Mutating a minibinder against a DUF488 domain-containing protein

The binder covered a strongly basic surface on the DUF488 domain-containing protein from Rhodothermus marinus. This site comprised an arginine-rich loop, a helix bearing lysine and arginines, and a second loop with an exposed leucine. All structures and binding outcomes described here were predicted computationally, not measured.

Target sequence: MVEQIFTIGVYGRDEESFFTALTQNKIDTFCDIRQRRGVRGRAYRFVNKNYLCQKLKALGIRYVHLKRLAPTKELRAIQQAADRKKSILKRQRTSLAPDFVESYKQVCLSGISPADIFRELPEDAKRIVFFCVEKDPRACHRSILTDWIQQKENIPVVHL

Starting minibinder, 85 residues: DNYFEGMSIEELAKEFKNLPKMGKKEIDEFLEALKKIAKKDKRKVEYFLDEMELYLDDFEDEDSKKIAEILLNALQDWIDENFNQ

The two are predicted to dock like this:
Amino acid sequence: MVEQIFTIGVYGRDEESFFTALTQNKIDTFCDIRQRRGVRGRAYRFVNKNYLCQKLKALGIRYVHLKRLAPTKELRAIQQAADRKKSILKRQRTSLAPDFVESYKQVCLSGISPADIFRELPEDAKRIVFFCVEKDPRACHRSILTDWIQQKENIPVVHL
Amino acid sequence: DNYFEGMSIEELAKEFKNLPKMGKKEIDEFLEALKKIAKKDKRKVEYFLDEMELYLDDFEDEDSKKIAEILLNALQDWIDENFNQ
């Protein structure tokens, strides 16, 4: 039974601080909620799928790709257009456009419950993290997801 | 002489889908044109990177996608090295 939910981003972290945050918080299951499981450039290569999966395995942390919870290309385009209108970059974003938030809920969260998500995890998952790249959880769909879970379940959430 | 030199960022974005049809020399020239734009206006090229990353899965096969990813990686690394840091 999931007892604690975390979220984590990668922008602004190096490899050591990223994986230390996971082990220090005793995270047992890593839930990747990205559509594309790679970050361009070598600075964040440590969260590219193959390396990430191998590193997590070495740390004893189970990896699950929850693709249903990842925004589609069309949804990401909505947020990118909003960023451009404000003259900000994805890496600088601190909030999400209302159209993105509503579309994410409708496309990714409608018709399921948190129990449906938890059934995709190892049966003994207790301390789980939802991962996407953005530095600020308010700039990322992970905050929409965890707010939605908390409306339906009494599980504490920590944004790392 | 670089065919892509003088193109706007919008014109280069249209050319991006043709990367799999380009040889190594043409890809290097494409990258150099983007670097030249970045020297004048880094943000235009940063938006280009974000936009092209959205459409990586539109390439027909993994080899074509990999070529596009290599270009985006190279450009991102060059920006990181040359704009300070």

The binder's third helix ran along the target helix, from Lys73 to Arg84, and reached the loop around target Leu89. Its fourth helix lay against target Gly41 and Arg42, and both helices met target Arg40. Each mutant was made from the best design so far, called the parent, and compared with it.

Mutating binder Leu49 to Trp was predicted to destabilize the complex severely. The leucine, in the third helix, had rested against target Arg40, whereas the mutant could not be placed reliably on the target. The indole may have been too bulky for the space beside that arginine, and Leu49 stayed.

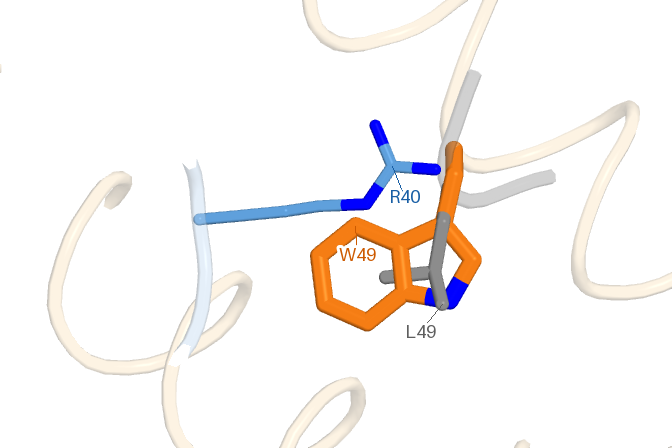
Binder Leu49 to Trp beside target Arg40, with the old side chain in gray, the new one in orange and the target in blue. Dashes in these pictures mark polar contacts in a single prediction; the description keeps to bonds found in a majority of the models.

Changing Tyr47 to Leu, also in the third helix, was predicted to improve binding. The tyrosine had spread over target Arg84, Ser87, Ile88 and Leu89, hydrogen bonding to the backbone of Ser87 and Ile88. Leucine kept only the packing against Ser87 and Leu89. Perhaps a compact aliphatic group fitted this loop more comfortably than a ring. This mutant became the parent.

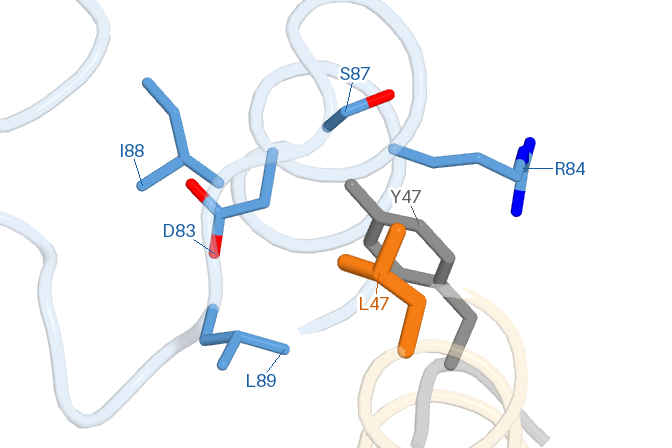
Binder Tyr47 to Leu, with target Arg84, Ser87, Ile88 and Leu89.

Glu51 to Gln, Asp57 to Ala, Asp58 to Ala and Leu72 to Ile were together predicted to impair binding greatly. The acids, all in the third helix, had formed salt bridges with target Arg84, Arg36 and Lys73, respectively, and their neutral replacements hardly reached the target. New packing of the fourth helix's Ile72 against target Arg40 apparently could not make up for the lost charge pairing. The parent was kept.

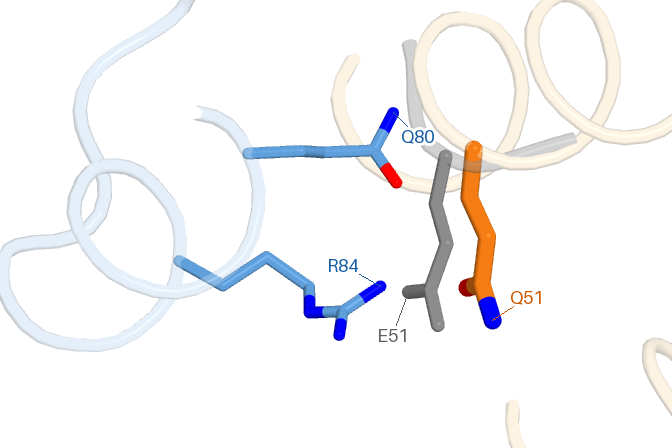
Binder Glu51 to Gln, with target Gln80 and Arg84.

A mutant combining Asn18 to Lys, Leu19 to Val and Glu53 to Asp was predicted to stabilize the complex. Positions 18 and 19, in the first helix, had no persistent contact with the target before or after. In the third helix, Asp53 packed and paired with target Arg40 just as the longer glutamate had. The contacts did not explain the gain, and all three mutations were carried forward.

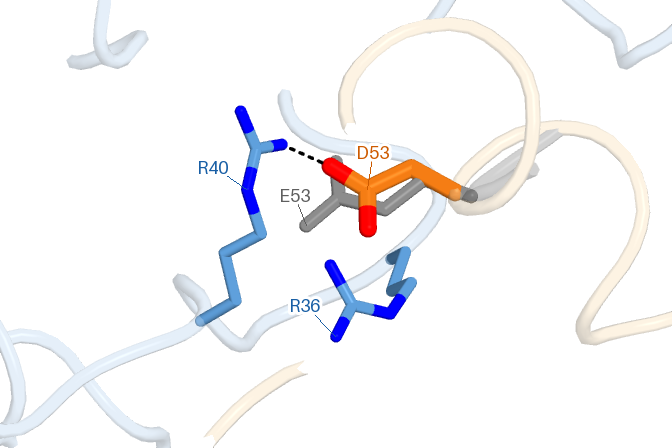
Binder Glu53 to Asp, with target Arg36 and Arg40.

On its own, Leu49 to Glu was predicted to impair binding sharply. The glutamate still lay against target Arg40 and even formed a salt bridge with it, but binder Arg43 lost its packing on target Leu89, and binder Leu54 drew away from target Lys73. With binder Asp50 and Asp53 already paired to Arg40, another acid may have crowded like charges and shifted the helix. Leucine was retained.

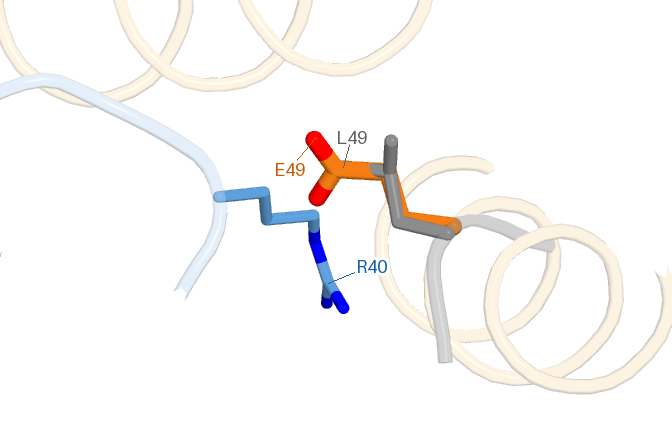
Binder Leu49 to Glu beside target Arg40.

Introducing Ile9 to Arg, Glu10 to Arg, Asp50 to His and Asp53 to Glu was predicted to destabilize the complex drastically. In the parent, Glu10 of the first helix had paired with target Arg84, Ile9 had lain close by, and both aspartates had paired with target Arg40. No dependable binding arrangement emerged for the mutant, which was dropped. Adding positive charge opposite a basic surface was a plausible cause.

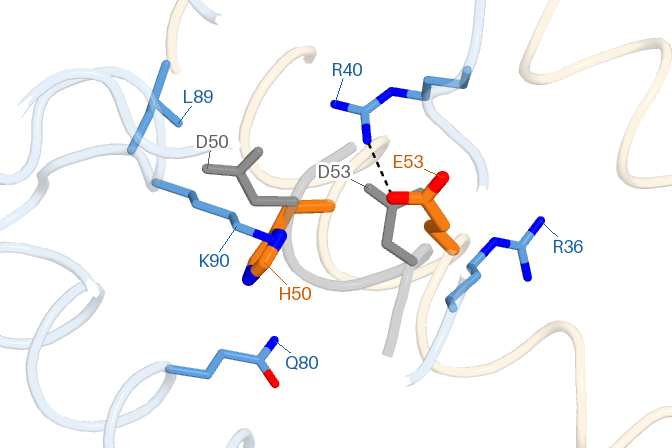
Binder Asp50 to His and Asp53 to Glu, with target Arg36, Arg40, Gln80 and Lys90.

Phe48 to Met, Glu51 to Leu, Asn73 to Ser and Glu81 to Asp were jointly predicted to improve binding. Leu51 traded a salt bridge with target Arg84 for packing against Gln80 and Arg84, whose methylene groups offer a nonpolar surface. In the fourth helix, Ser73 preserved the hydrogen bond to the backbone of target Gly41, and Asp81 the salt bridge to target Arg42. Position 48 remained off the interface. Leu51 changed the contacts most visibly, but its contribution was not isolated. All four mutations passed into the new parent.

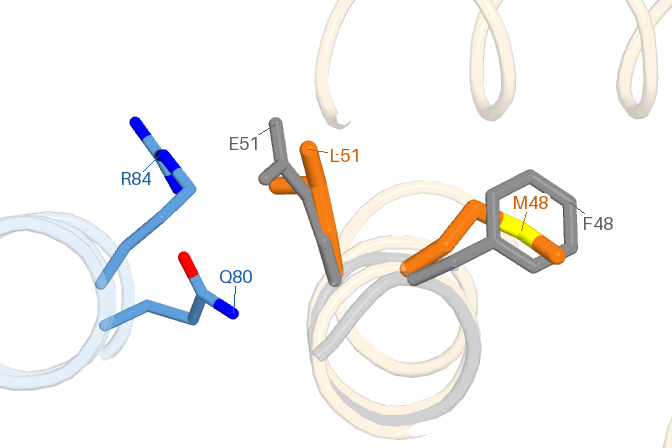
Binder Glu51 to Leu and Phe48 to Met, with target Gln80 and Arg84.

With Ile9 to Val, Asp50 to Leu and Asp77 to Glu, the complex was predicted to be greatly destabilized. Binder Ile9 had touched target Arg84, while Asp77 in the fourth helix had gripped both the backbone and side chain of target Arg42. Binder Asp50 had linked target Arg40 to the backbone of Lys90, polar interactions that leucine cannot supply. The mutant's position on the target was too uncertain to show which change mattered, and it was set aside.

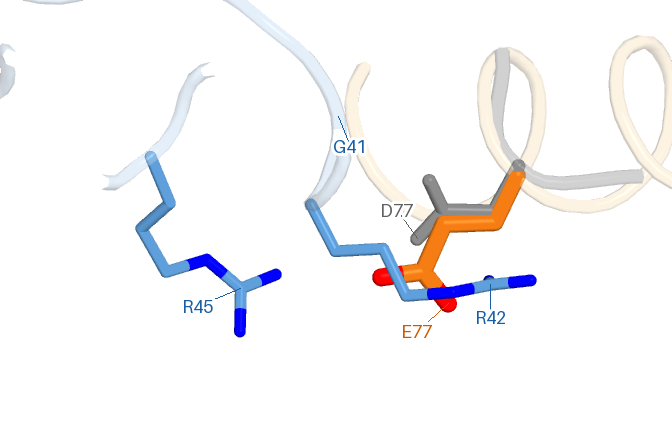
Binder Asp77 to Glu, laid onto the earlier design's pose, with target Gly41, Arg42 and Arg45.

The combination of Arg43 to Asp, Asp50 to Glu, Glu69 to Asp and Asp77 to Gln was predicted to impair binding severely. Arg43, in the binder's third helix, had hydrogen bonded to target Gln92 and the Ser87 backbone, but aspartate only grazed that loop. Glu50 lost the salt bridge to target Arg40 despite keeping its charge, and Gln77 largely let go of target Arg42. Binder Asp69 picked up Arg40, evidently without compensating, so the parent stood.

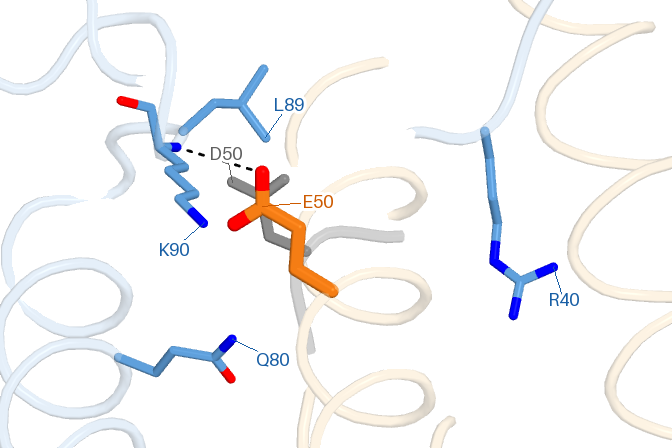
Binder Asp50 to Glu, with target Arg40, Gln80, Leu89 and Lys90.

Replacing Trp78 with Tyr was predicted to leave binding essentially unchanged. Although this fourth-helix position adjoined Asp77, neither aromatic side chain engaged the target consistently. The parent kept its tryptophan.

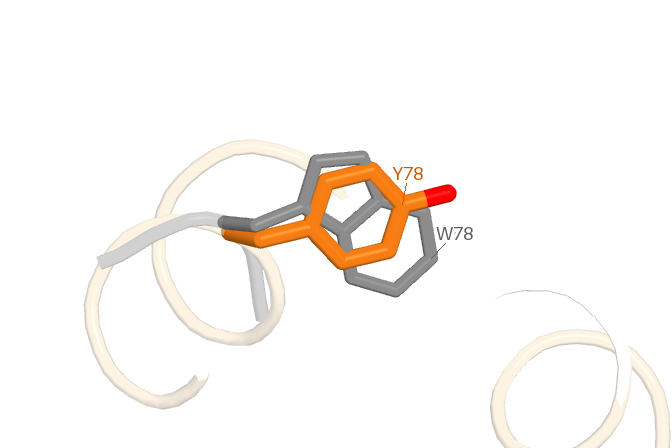
Binder Trp78 to Tyr, with no target residue near enough to draw.

Arg43 to Lys, Asp50 to His and Leu72 to Ile, made together, were predicted to destabilize the complex strongly. Lysine kept the positive charge but lost the hydrogen bonds to target Ser87 and Gln92, suggesting that they depended on the reach and geometry of the guanidinium group. His50 leaned on target Gln80 and Lys90 and no longer paired with Arg40. Ile72 again gained packing against target Arg40, but none of the mutations was kept.

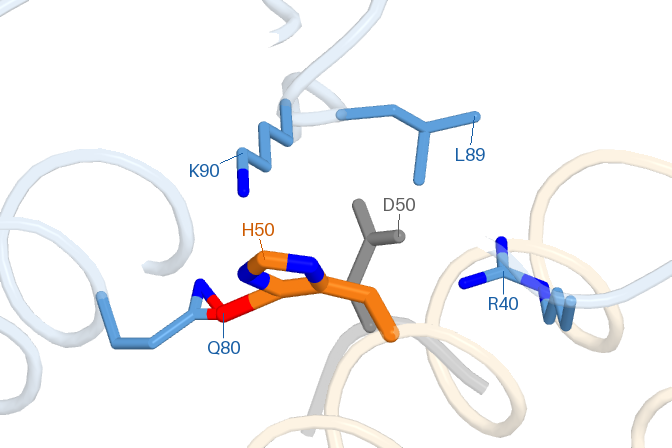
Binder Asp50 to His, with target Arg40, Gln80, Leu89 and Lys90.

For Phe30 to Tyr, Ile37 to Leu and Tyr55 to Glu, the predicted stability of the complex was about the same. The first two sat in the second helix and the other in the third, and none held a lasting target contact in parent or mutant. Extra negative charge seemed to offer little without a partner, and the parent remained.

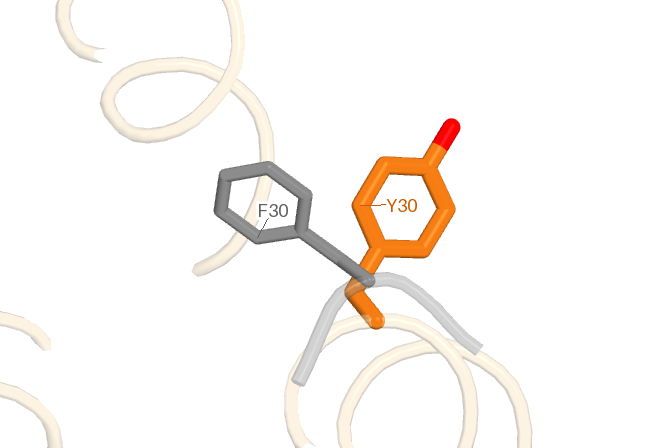
Binder Phe30 to Tyr, with no target residue close enough to show.

A mutant bearing Arg43 to Glu, Leu47 to Phe, Asp50 to Lys and Leu51 to Ala was predicted to impair binding heavily. Glu43 still bonded to target Ser87 but lost Leu89 and Gln92, while Phe47 shifted from target Leu89 toward Asp83 and Arg84. Lys50 put a positive charge where an acid had paired with target Arg40, and Ala51 gave up the leucine's packing. Any of these could have contributed, and all were discarded.

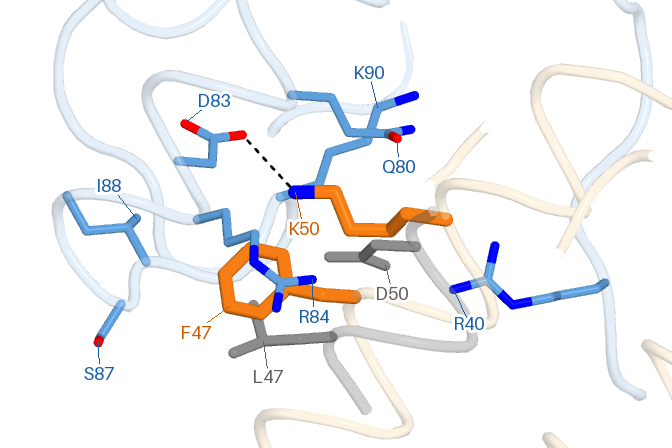
Binder Leu47 to Phe and Asp50 to Lys, with target Arg40, Gln80, Asp83, Arg84 and Ser87.

Mutating Leu47 to Phe, Leu49 to Ile and Leu54 to Val was predicted to destabilize the complex by a wide margin. Phe47 added contact with target Arg84 and Ile88, while binder Leu51 lost its hold on Arg84. Ile49 still met target Arg40, and Val54 still covered target Lys73, Arg76, Ala77 and Gln80. These contacts hardly explained so large an effect. The ring may have displaced Leu51, or the beta-branched residues, which favor helices less than leucine does, may have strained the third helix. The leucines stayed.

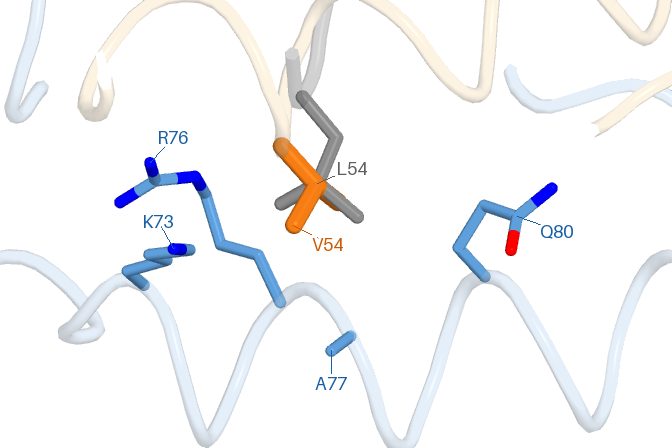
Binder Leu54 to Val, with target Lys73, Arg76, Ala77 and Gln80.

After Leu51 to Asp, Leu54 to Asp and Ser73 to Asn, binding was predicted to be much impaired. The new aspartates formed salt bridges with target Arg84 and Arg76, respectively, but most of the leucines' packing along the target helix disappeared, and binder Asp57 lost its own pairing with Arg76. Asn73 bonded to target Gly41 as serine had. This stretch seemed to prefer nonpolar cover to further charge, and the mutant was not taken forward.

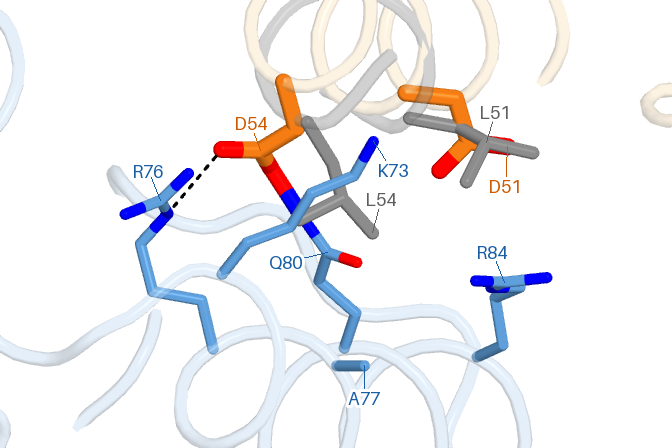
Binder Leu54 to Asp and Leu51 to Asp, with target Lys73, Arg76, Ala77, Gln80 and Arg84.

Arg43 to Tyr, Leu51 to Glu, Asp53 to Thr and Asp58 to Gly were predicted, as a set, to destabilize the complex greatly. Tyr43 touched target Leu89 without arginine's hydrogen bonds, and Glu51 exchanged packing for a salt bridge with target Arg84. Thr53 offered target Arg40 a hydrogen bond in place of a charge pair, while Gly58 had no side chain to pair with target Lys73. The cost may have been spread along the third helix. The parent was unchanged.

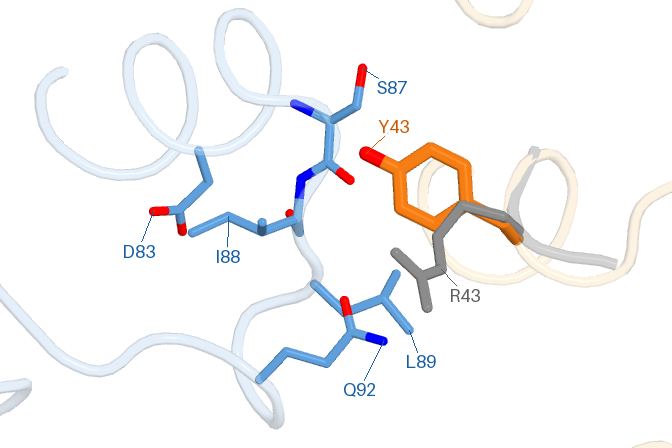
Binder Arg43 to Tyr, with target Ser87, Ile88, Leu89 and Gln92.

Combining Arg43 to Leu, Asp53 to Glu and Asp57 to Gln was predicted to impair binding sharply. Leu43 lay against target Ser87 and Leu89, but its side chain could not hydrogen bond. Glu53 reached target Arg36 as well as Arg40, and Gln57 reduced the salt bridge with target Arg76 to a hydrogen bond. The losses at positions 43 and 57 may have outweighed any benefit of the longer acid, and the parent was retained.

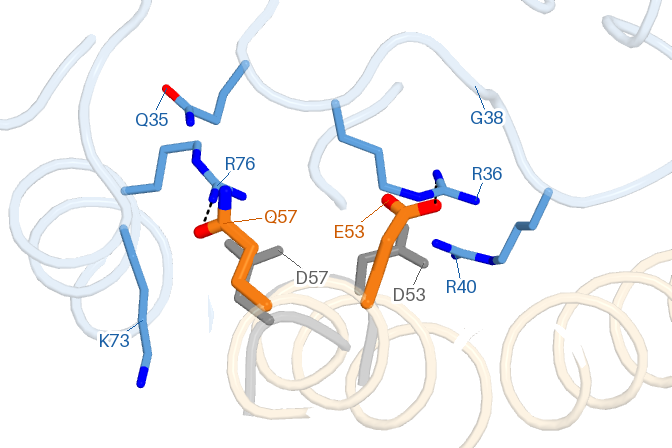
Binder Asp53 to Glu and Asp57 to Gln, with target Arg36, Arg40, Lys73 and Arg76.

Lys39 to Glu was predicted neither to improve nor to impair binding appreciably. This second-helix position had no sustained target contact with either charge. A salt bridge appeared between binder Asp53 and target Arg36 without evident benefit, and Lys39 was kept.

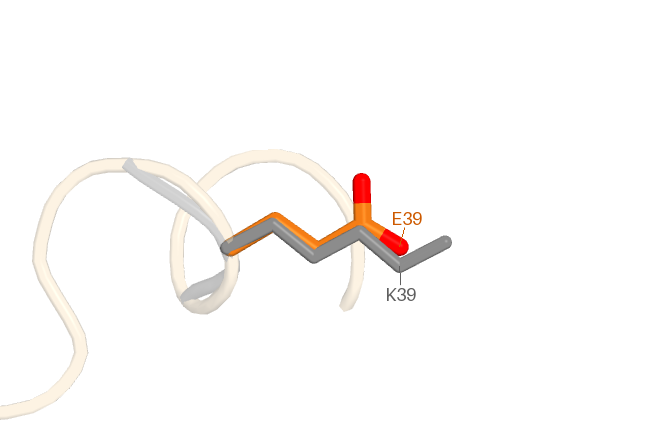
Binder Lys39 to Glu, with no target residue near enough to appear.

The best design therefore carried Asn18 to Lys, Leu19 to Val, Tyr47 to Leu, Phe48 to Met, Glu51 to Leu, Glu53 to Asp, Asn73 to Ser and Glu81 to Asp. Together these were predicted to improve binding greatly over the starting design, and the interface was modelled with confidence.

Final sequence: DNYFEGMSIEELAKEFKKVPKMGKKEIDEFLEALKKIAKKDKRKVELMLDLMDLYLDDFEDEDSKKIAEILLSALQDWIDDNFNQ

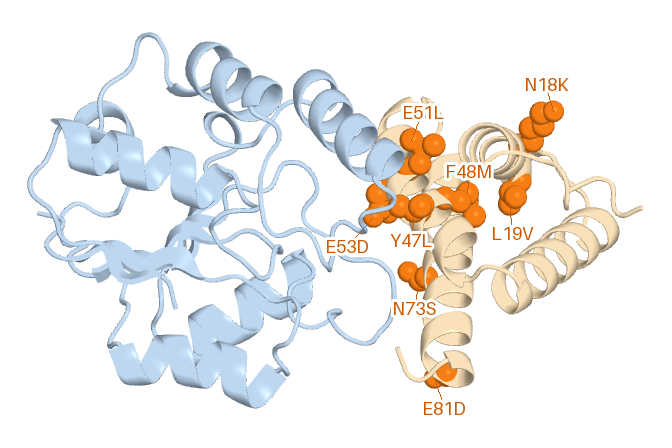
The whole final complex, with the target in pale blue, the binder in pale orange and the side chains that differ from the start as orange spheres.

The predictions favored a binder that met this basic surface with both well-placed acids and leucines. The acids were Asp50 and Asp53 at target Arg40, Asp57 and Asp58 at target Arg76 and Lys73, Asp77 and Asp81 at target Arg42, and Glu10 at target Arg84. Binder Leu47 covered target Ser87 and Leu89, Leu49 lay against target Arg40, and Leu51 and Leu54 covered the target helix. Hydrogen bonds tied binder Arg43 to target Ser87 and Gln92, and binder Ser73 and Gln76 to the arginine-rich loop. Every mutant that replaced Asp50 or Arg43 was predicted to bind far more weakly, although neither was changed alone. The cleanest evidence, from single mutations, was for leucine at positions 47 and 49.

The predictions argued against tryptophan or glutamate at binder position 49 and, less directly, against stripping paired acids, putting an aromatic ring back at position 47, or exchanging the other interface leucines for small, beta-branched or charged residues. A new salt bridge was no guarantee of a gain. What they favored was short acids where the target presented its charged groups, leucines where it exposed nonpolar surface, and an arginine to hydrogen bond with the loop around target Leu89.